An Antibody Fv on a PIN Domain Nuclease: Side Chains and Their Surroundings

The target is a PIN domain nuclease from Granulicella, a component of a toxin-antitoxin system. The binder is an antibody Fv, with residues marked H: for the heavy chain and L: for the light chain; numbers without a prefix belong to the target. Every structure and every binding outcome described here was computed, and none was measured at the bench.

Target sequence: MKLLLDSNVLYWSVFDREKLTAKVRELLEADQNELFVSRASLWELSAKASRGGLAMPDSSIRFLLGRVEEIGITTLPIEMSYILKSETLPYHHSDPFDRLIVAQALEEGLTILTSDSDIPRYDAPVIWR

Starting binder, both chains, numbered sequentially along each: VH: QVQLVQSGAEVKKPGSSVKVSCKASGYNSPIPGIHWVRQAPGQGLEWMGVIYASYGRTDYNQRFKGRVTITADESTSTAYMELSSLRSEDTAVYYCARYSRRGVPFAYWGQGTLVTVSS VL: DIVMTQTPLSLSVTPGQPASISCRSSRSLQFSPTTNFLHWYLQKPGQSPQLLIYKASNRFIGVPDRFSGSGSGTDFTLKISRVEAEDVGVYYCSQDYTARRTFGQGTKLEIK

The predicted pose of the binder on its target:
Amino acid sequence: MKLLLDSNVLYWSVFDREKLTAKVRELLEADQNELFVSRASLWELSAKASRGGLAMPDSSIRFLLGRVEEIGITTLPIEMSYILKSETLPYHHSDPFDRLIVAQALEEGLTILTSDSDIPRYDAPVIWR
Amino acid sequence: QVQLVQSGAEVKKPGSSVKVSCKASGYNSPIPGIHWVRQAPGQGLEWMGVIYASYGRTDYNQRFKGRVTITADESTSTAYMELSSLRSEDTAVYYCARYSRRGVPFAYWGQGTLVTVSS
Amino acid sequence: DIVMTQTPLSLSVTPGQPASISCRSSRSLQFSPTTNFLHWYLQKPGQSPQLLIYKASNRFIGVPDRFSGSGSGTDFTLKISRVEAEDVGVYYCSQDYTARRTFGQGTKLEIK
Repeated sequence: MKLLLDSNVLYWSVFDREKLTAKVRELLEADQNELFVSRASLWELSAKASRGGLAMPDSSIRFLLGRVEEIGITTLPIEMSYILKSETLPYHHSDPFDRLIVAQALEEGLTILTSDSDIPRYDAPVIWR
Repeated sequence: QVQLVQSGAEVKKPGSSVKVSCKASGYNSPIPGIHWVRQAPGQGLEWMGVIYASYGRTDYNQRFKGRVTITADESTSTAYMELSSLRSEDTAVYYCARYSRRGVPFAYWGQGTLVTVSS
Repeated sequence: DIVMTQTPLSLSVTPGQPASISCRSSRSLQFSPTTNFLHWYLQKPGQSPQLLIYKASNRFIGVPDRFSGSGSGTDFTLKISRVEAEDVGVYYCSQDYTARRTFGQGTKLEIK
């Protein structure tokens, strides 16, 4: 499967795996799955870390980027097509990071790993349980 | 099975350079970061640096900065560590090591490469 | 740099008896309530290091259950409930809380 981790799932997969469901942990550990994270999610985490609102070693996503590579997660660039796609999504919530991630998953054929209650309202496939 | 296979032992003169290779096999995806750790005779373990080949990025232990260069060739799944301006204190076993796919630290180690620096 | 200090540096144990090794870090390695970036390795004579315990308390695959890790923050302990002859070697704690990884000085475990 091609799996797109949202920012919380990425953070928990690196730092606090007890917050993941058993299903998500199983999917992350299966070698046949391809793991992805959006640079939008990395930007969101960077912004939170720089404000002091998120614990991060060295207060920098530089550490996180090393861990992303070490655990086999591919970072995906933000393409203009995702931004344009996000404009056409139904307005289920206002979070621009979540809307961009949904657009990216639709364009790239990815399944989103997320605990968010609003993301499942879009057409992109979602797994939590 | 993940395997890290290193090049053979070397004997070098002071002031010269050595380049040790580490070939990774058993991966189903791009090679993850390859770390280098050395151990002088009768001494503990000392981290030297890492290459993250997919980012083209290296991090070095400041103690070795300027003398250590870590590179990788993704087409052959091989990482290299070059140590220049060798001194007798650089006599050590040099290991490559990596994390598991899910971030378990230094889950896999190469067999080690003895580098002897003598006049 | 995060300095890792092990005690004792040498340990001689009668087979079947317990052993305990302490590791202290110069800074907290606790990232979250459940995550400490502290790991334990064994280097048997003539071999490469091998992972025993990761993130303070998790046994790596194939590691016997007589090995256990505990602690948080700056103070960590590796315990062997019943030492066997195959347990001889040098034990290292290490941290990957920062980009620059560091190791303790090592604890040599001997039988007798």

The site combined two kinds of surface. One was charged: Glu69 and Glu70 lay at the end of a helix with Arg67 close by, while Glu29 and Asp31 sat at the end of another helix and in the loop after it. The other was greasy, formed by Phe15, Phe63, Ala55, Met56 and Pro57. In the starting model the heavy chain mostly faced the acids. H:Tyr52 and H:His35 bonded to Glu70, and H:Arg101 formed a salt bridge with Asp31. The light chain covered the greasy part with L:Phe31 and L:Phe37, and L:Asp96 paired with Arg67. Each step below tested one or two swaps on the incumbent, the best design so far, which at first was the starting binder.

The first step was H:Tyr52Glu, in CDR-H2. The tyrosine packed on Gly66, Glu69 and Glu70 and hydrogen-bonded to Glu70. In the H:Tyr52Glu variant, the bond with the target was predicted to be weaker than in the incumbent, which stayed in place. The new glutamate kept contact only with Glu69, and the whole pose shifted. A likely reason is charge: an acid had been set beside two acids.

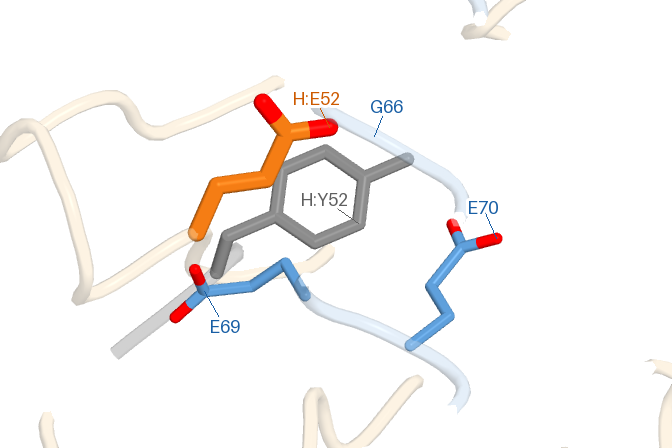
H:Tyr52Glu beside the target's Gly66, Glu69 and Glu70, with the old side chain in gray, the new one in orange and the target's residues in blue. Here and below, any dashes link polar atoms that lie close in one sampled model; only those that persist from model to model count as bonds in the text.

Next came H:Ser100Tyr, in CDR-H3, where the small serine made only slight contact with Glu70. With H:Ser100Tyr, the binder was predicted to grip the target about the same, so the swap was not kept. The tyrosine gained a hydrogen bond to Asp31, but contacts elsewhere were lost, including the bond from L:Thr35 to the backbone of Phe15. The gains and losses may roughly have cancelled.

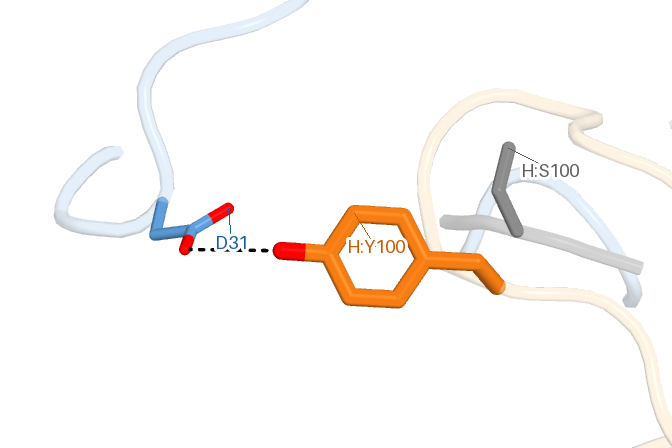
H:Ser100Tyr near the target's Asp31.

The following step returned to the same CDR-H2 tyrosine with H:Tyr52Leu, removing both the ring and the hydroxyl that could bond to Glu70. The H:Tyr52Leu variant and the incumbent were predicted to bind about equally well, and the incumbent was retained. Leucine still packed on Glu69 and Glu70. A neutral side chain of fair size seems tolerable here even without the hydrogen bond, which fits the idea that glutamate's charge was the trouble.

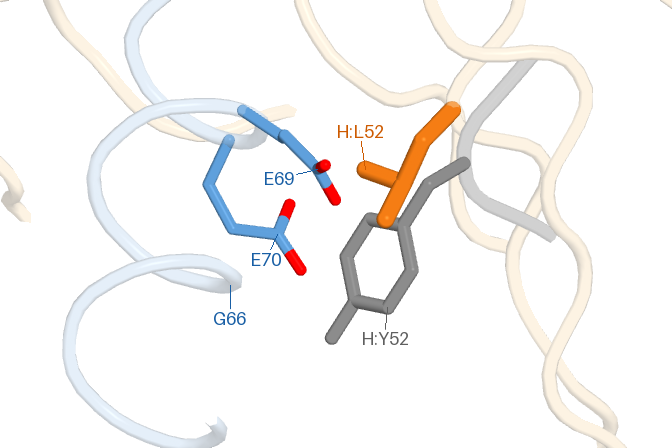
H:Tyr52Leu against the target's Gly66, Glu69 and Glu70.

Two swaps were then made together: H:Ile31Asn in CDR-H1 and H:Tyr55Thr in CDR-H2. The isoleucine had only grazed Glu69, while the tyrosine packed on Glu69 and Thr75. For the double variant, the predicted affinity held about steady, and neither swap was carried forward. Asn31 had no lasting contact, whereas Thr55 hydrogen-bonded to Glu69. That polar bond may have made up for the lost packing, though the pair cannot be separated.

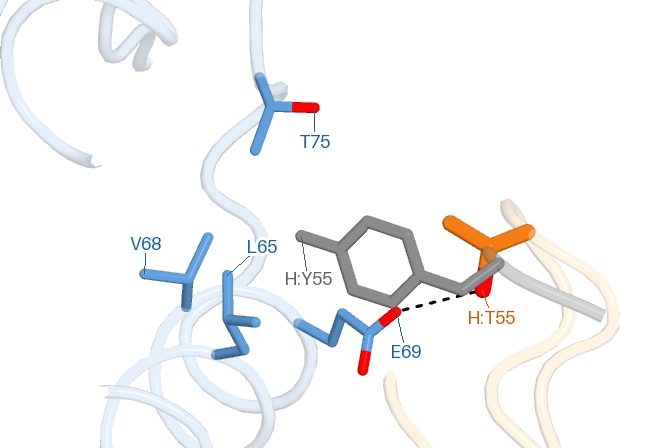
H:Tyr55Thr, with the target's Leu65, Val68, Glu69 and Thr75.

In CDR-H3, H:Gly103Lys put a long, positively charged chain where glycine had lightly touched Arg67, Glu70 and Ile71. In the H:Gly103Lys variant, the bond with the target was predicted to be about as strong as in the incumbent, which remained unchanged. The lysine packed on Val14, Arg67 and Ile71 and hydrogen-bonded to Ser13. Lying near Arg67, another positive charge, may have offset what those contacts offered.

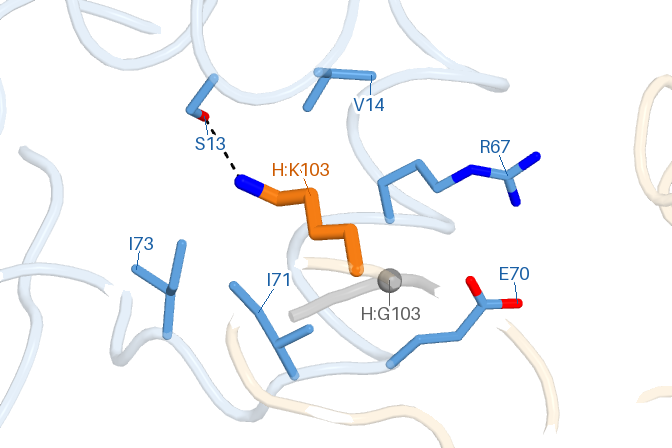
H:Gly103Lys reaching the target's Ser13, Val14, Arg67, Glu70, Ile71 and Ile73.

The light chain came next, with L:Asp96Trp in CDR-L3. The aspartate held Arg67 in two ways, through a salt bridge and a hydrogen bond from its own backbone. With L:Asp96Trp, the binder was predicted to grip the target worse, and the swap was dropped. The model did not place the tryptophan reliably, so its contacts cannot be described. The loss is still in keeping with trading a negative charge opposite an arginine for a large neutral ring.

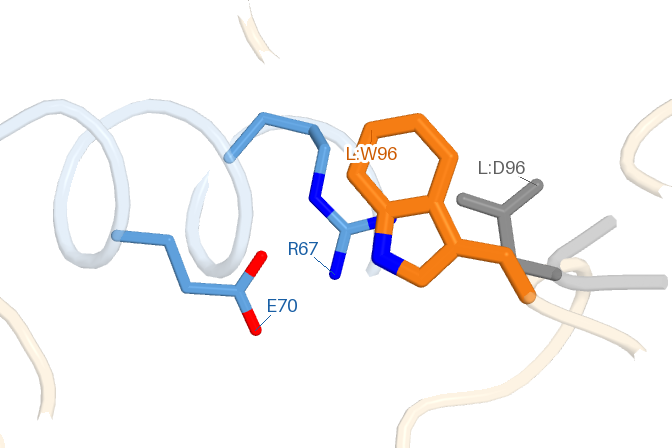
L:Asp96Trp by the target's Arg67 and Glu70.

One residue along, L:Tyr97Phe removed a single hydroxyl from a ring that lightly touched Pro57 and Phe63. The L:Tyr97Phe variant was predicted to bind tighter than the incumbent, and it became the new incumbent. The direct contacts do not account for this, since phenylalanine touched Phe63 just as lightly. A less polar ring may simply be more at ease beside greasy neighbors.

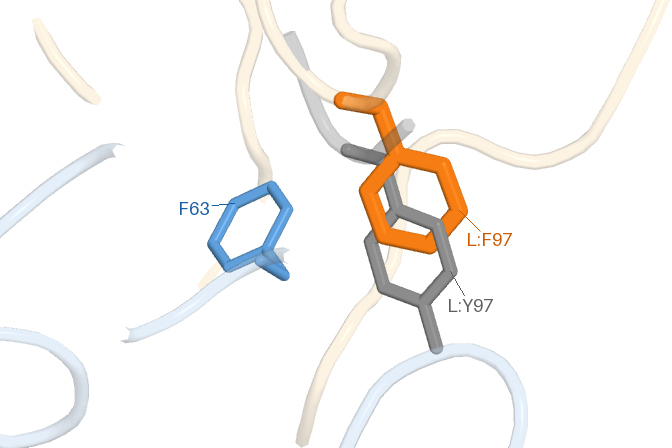
L:Tyr97Phe beside the target's Phe63.

On this background, H:Arg101Val changed a CDR-H3 arginine that packed on Asp31 and Leu35. Its side chain bonded to the backbone of Asn33, and its own backbone bonded to Arg17. For the H:Arg101Val variant, the predicted affinity declined, and the arginine stayed. Valine only brushed Asp31, and the neighboring H:Arg102 lost its salt bridge with Glu29. Valine is short and uncharged, so it could replace neither the reach nor the polar bonding.

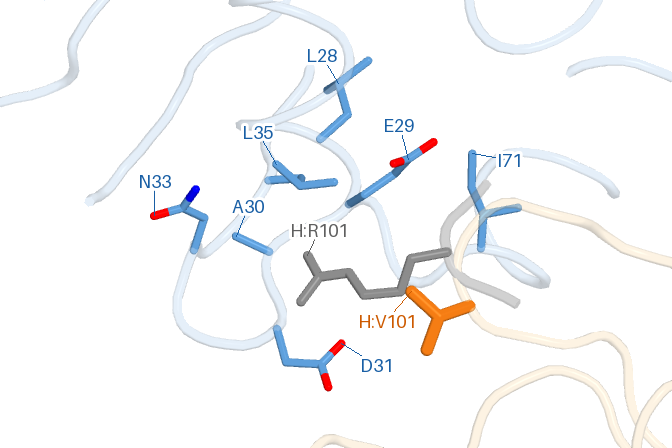
H:Arg101Val among the target's Leu28, Glu29, Ala30, Asp31, Asn33, Leu35 and Ile71.

Another pair followed: H:Arg102Lys in CDR-H3 and L:Thr35Asn in CDR-L1. The arginine formed a salt bridge with Glu29 but also lay close to the like-charged Arg17; the threonine's side chain bonded to the backbone of Phe15. In the double variant, the bond with the target was predicted to be stronger than in the incumbent, and both swaps were carried forward. Lys102 still packed on Arg17 and Glu29, Asn35 kept the bond to Phe15, and H:Tyr55 gained one to the backbone of Val68. Which swap helped cannot be told from this step.

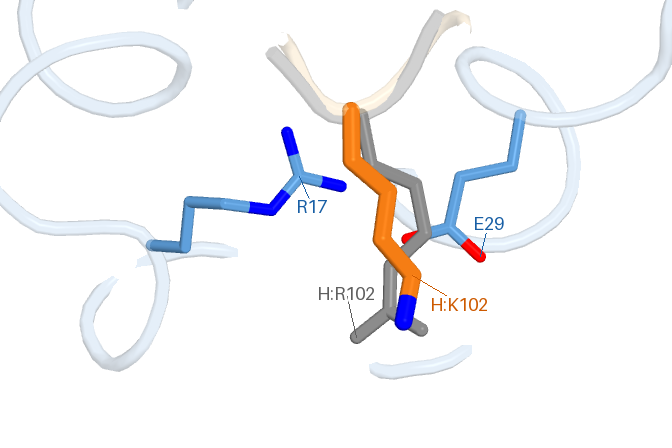
H:Arg102Lys between the target's Arg17 and Glu29.

H:Ser54Trp then placed a very large ring in CDR-H2, where serine had no lasting contact in the incumbent's model. With H:Ser54Trp, the binder was predicted to hold the target less well, and serine was kept. The tryptophan scarcely met Thr74, while H:Tyr55 lost its bond to the backbone of Val68. The added bulk probably disturbed its surroundings without finding a surface of its own.

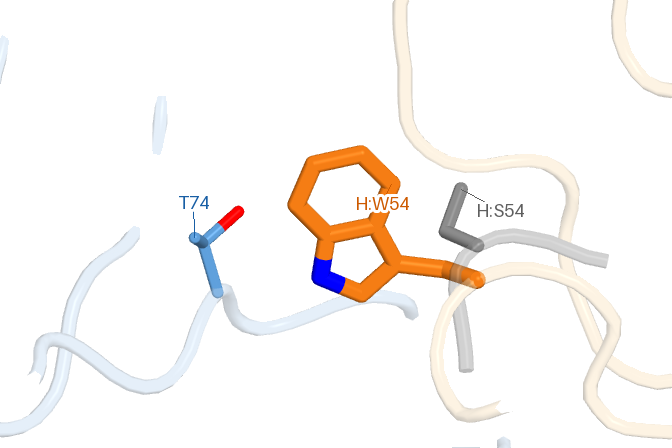
H:Ser54Trp near the target's Thr74.

H:Lys102Tyr revisited the CDR-H3 position where lysine now packed on Arg17 and Glu29. The H:Lys102Tyr variant was predicted to bind more weakly than the incumbent, so lysine remained. Tyrosine touched more of the target, adding Arg25 to the same two residues, yet this did not help. Its lack of a positive charge to set against Glu29 is a plausible reason.

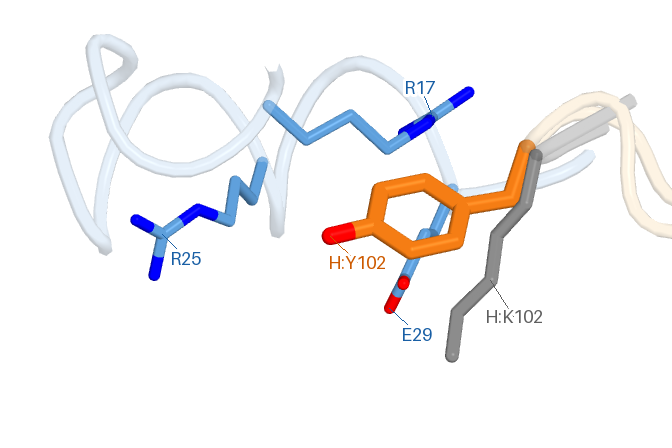
H:Lys102Tyr with the target's Arg17, Arg25 and Glu29.

In H:Tyr99Lys, also in CDR-H3, a flexible charged chain took the place of an aromatic ring that packed on Glu70. For the H:Tyr99Lys variant, the predicted affinity fell by a large margin, and the swap was rejected. The lysine had no dependable position in the model, so contacts cannot explain the size of the drop. The loss of the ring is one possible cause; a positive charge near Glu70 was evidently not enough to compensate.

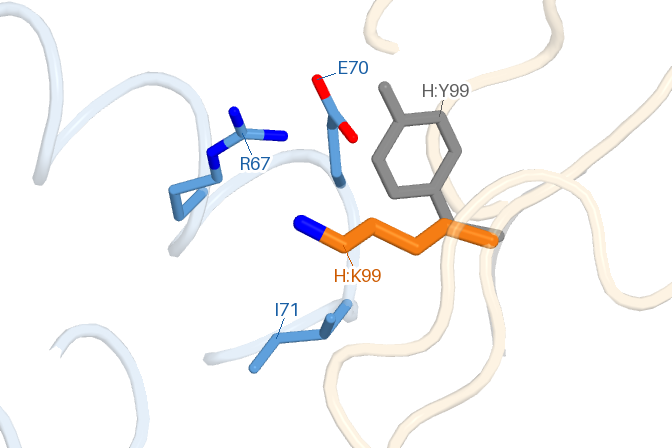
H:Tyr99Lys by the target's Arg67, Glu70 and Ile71.

L:Phe37Tyr, in CDR-L1, added a hydroxyl to a ring that packed on Phe63. In the L:Phe37Tyr variant, the bond with the target was predicted to be stronger than in the incumbent, and the swap was carried forward. Tyrosine kept the packing on Phe63, and L:Phe97 now packed there too. The hydroxyl made no listed bond, so the gain may owe more to this firmer aromatic grouping.

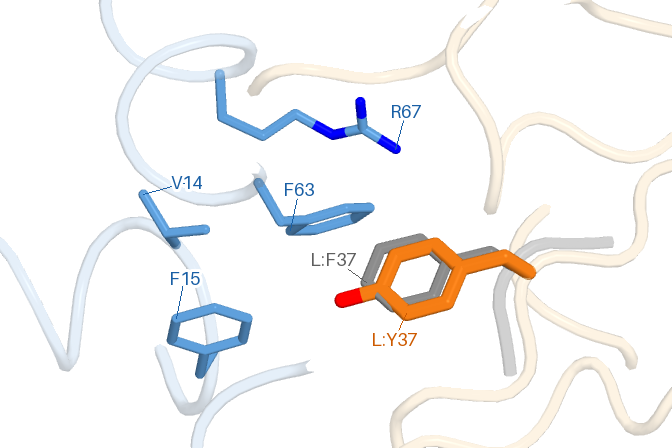
L:Phe37Tyr near the target's Val14, Phe15, Phe63 and Arg67.

H:Lys102Arg restored the original CDR-H3 arginine in place of a lysine that packed on Glu29. With H:Lys102Arg, the binder was predicted to grip the target about the same, and lysine was retained. Arginine regained the salt bridge with Glu29 but again sat close to Arg17. Attraction to one and repulsion from the other may have balanced.

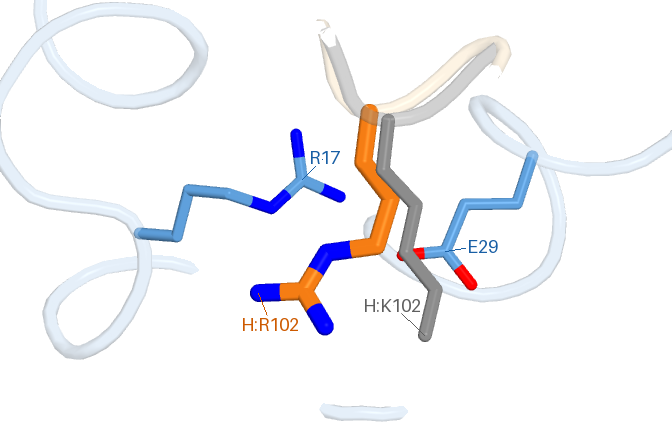
H:Lys102Arg between the target's Arg17 and Glu29.

H:Pro32Arg put a long charged chain in CDR-H1, where proline had just touched Glu70. The H:Pro32Arg variant was predicted to bind more weakly than the incumbent, which kept its proline. The arginine packed on Glu69 and hydrogen-bonded to Thr74. Meanwhile H:Arg57 lost its salt bridge with Glu69, and H:Tyr55 and H:Arg101 lost bonds to the target's backbone. The newcomer's contacts apparently did not repay those losses.

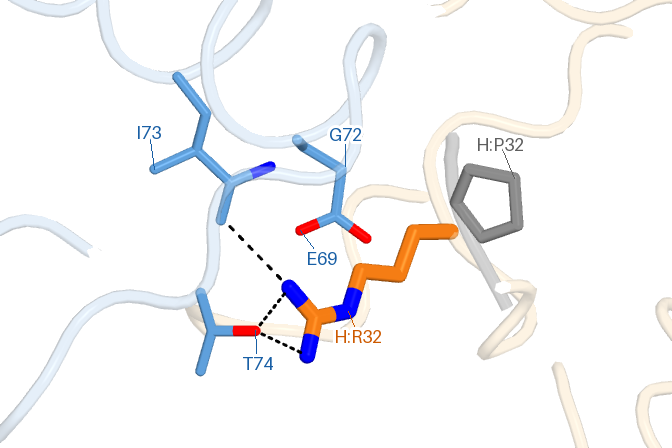
H:Pro32Arg with the target's Glu69, Gly72, Ile73 and Thr74, the old binder laid onto the new pose.

L:Phe31Arg replaced a CDR-L1 ring that packed on Phe15, Ala55, Met56 and Pro57. For the L:Phe31Arg variant, the predicted affinity declined, and the swap was not kept. Arginine packed on Pro57 and Phe63 instead, and L:Phe97 lost its packing on those same two residues. A charged chain is a poor substitute for a greasy ring on so greasy a surface.

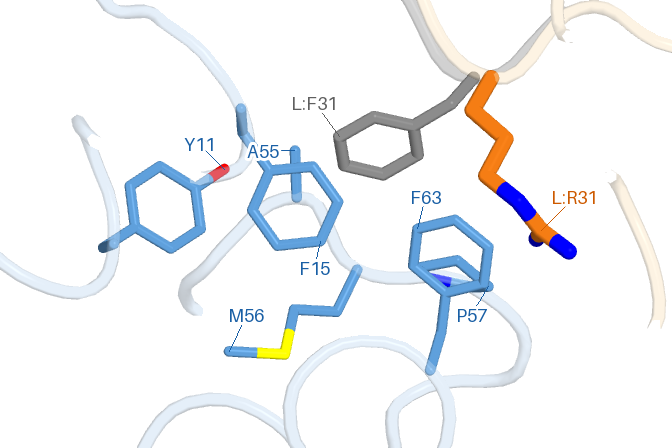
L:Phe31Arg over the target's Tyr11, Phe15, Ala55, Met56, Pro57 and Phe63.

The best design was therefore the incumbent carrying L:Tyr97Phe, H:Arg102Lys, L:Thr35Asn and L:Phe37Tyr. It was predicted to bind far better than the starting binder.

Final binder, both chains: VH: QVQLVQSGAEVKKPGSSVKVSCKASGYNSPIPGIHWVRQAPGQGLEWMGVIYASYGRTDYNQRFKGRVTITADESTSTAYMELSSLRSEDTAVYYCARYSRKGVPFAYWGQGTLVTVSS VL: DIVMTQTPLSLSVTPGQPASISCRSSRSLQFSPTNNYLHWYLQKPGQSPQLLIYKASNRFIGVPDRFSGSGSGTDFTLKISRVEAEDVGVYYCSQDFTARRTFGQGTKLEIK

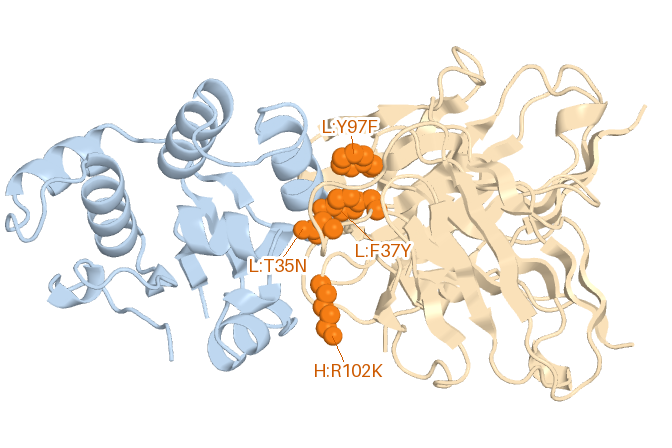
The whole final complex, with the target in pale blue, the binder in pale orange and the side chains that differ from the start as orange spheres.

On these predictions, the target wants a binder that treats its two surfaces differently. Over the greasy patch, aromatic rings are favored: phenylalanine at L:31 and L:97, and tyrosine at L:37. An arginine at L:31 is best avoided. Beside it, L:Asp96 suits Arg67, and a tryptophan there is disfavored. Asparagine at L:35 keeps the bond to Phe15, but its own worth was never isolated.

Facing the acids, H:52 favors a neutral side chain, with tyrosine and leucine about equal and glutamate worse. H:99 favors tyrosine strongly over lysine. H:101 favors an arginine that can reach the loop around Asp31. At H:102, near Glu29, lysine and arginine came out level and tyrosine worse, so a positive charge matters more than which residue carries it, and lysine's part in the earlier paired gain remains uncertain.

Some positions ask for restraint. H:Ser54 and H:Pro32 did better left small than replaced by tryptophan or arginine, while H:100 and H:103 accepted larger residues without benefit. The broader lesson is that a new contact is not a gain in itself: it has to suit its neighbors in charge and polarity, and it must not cost the contacts already there.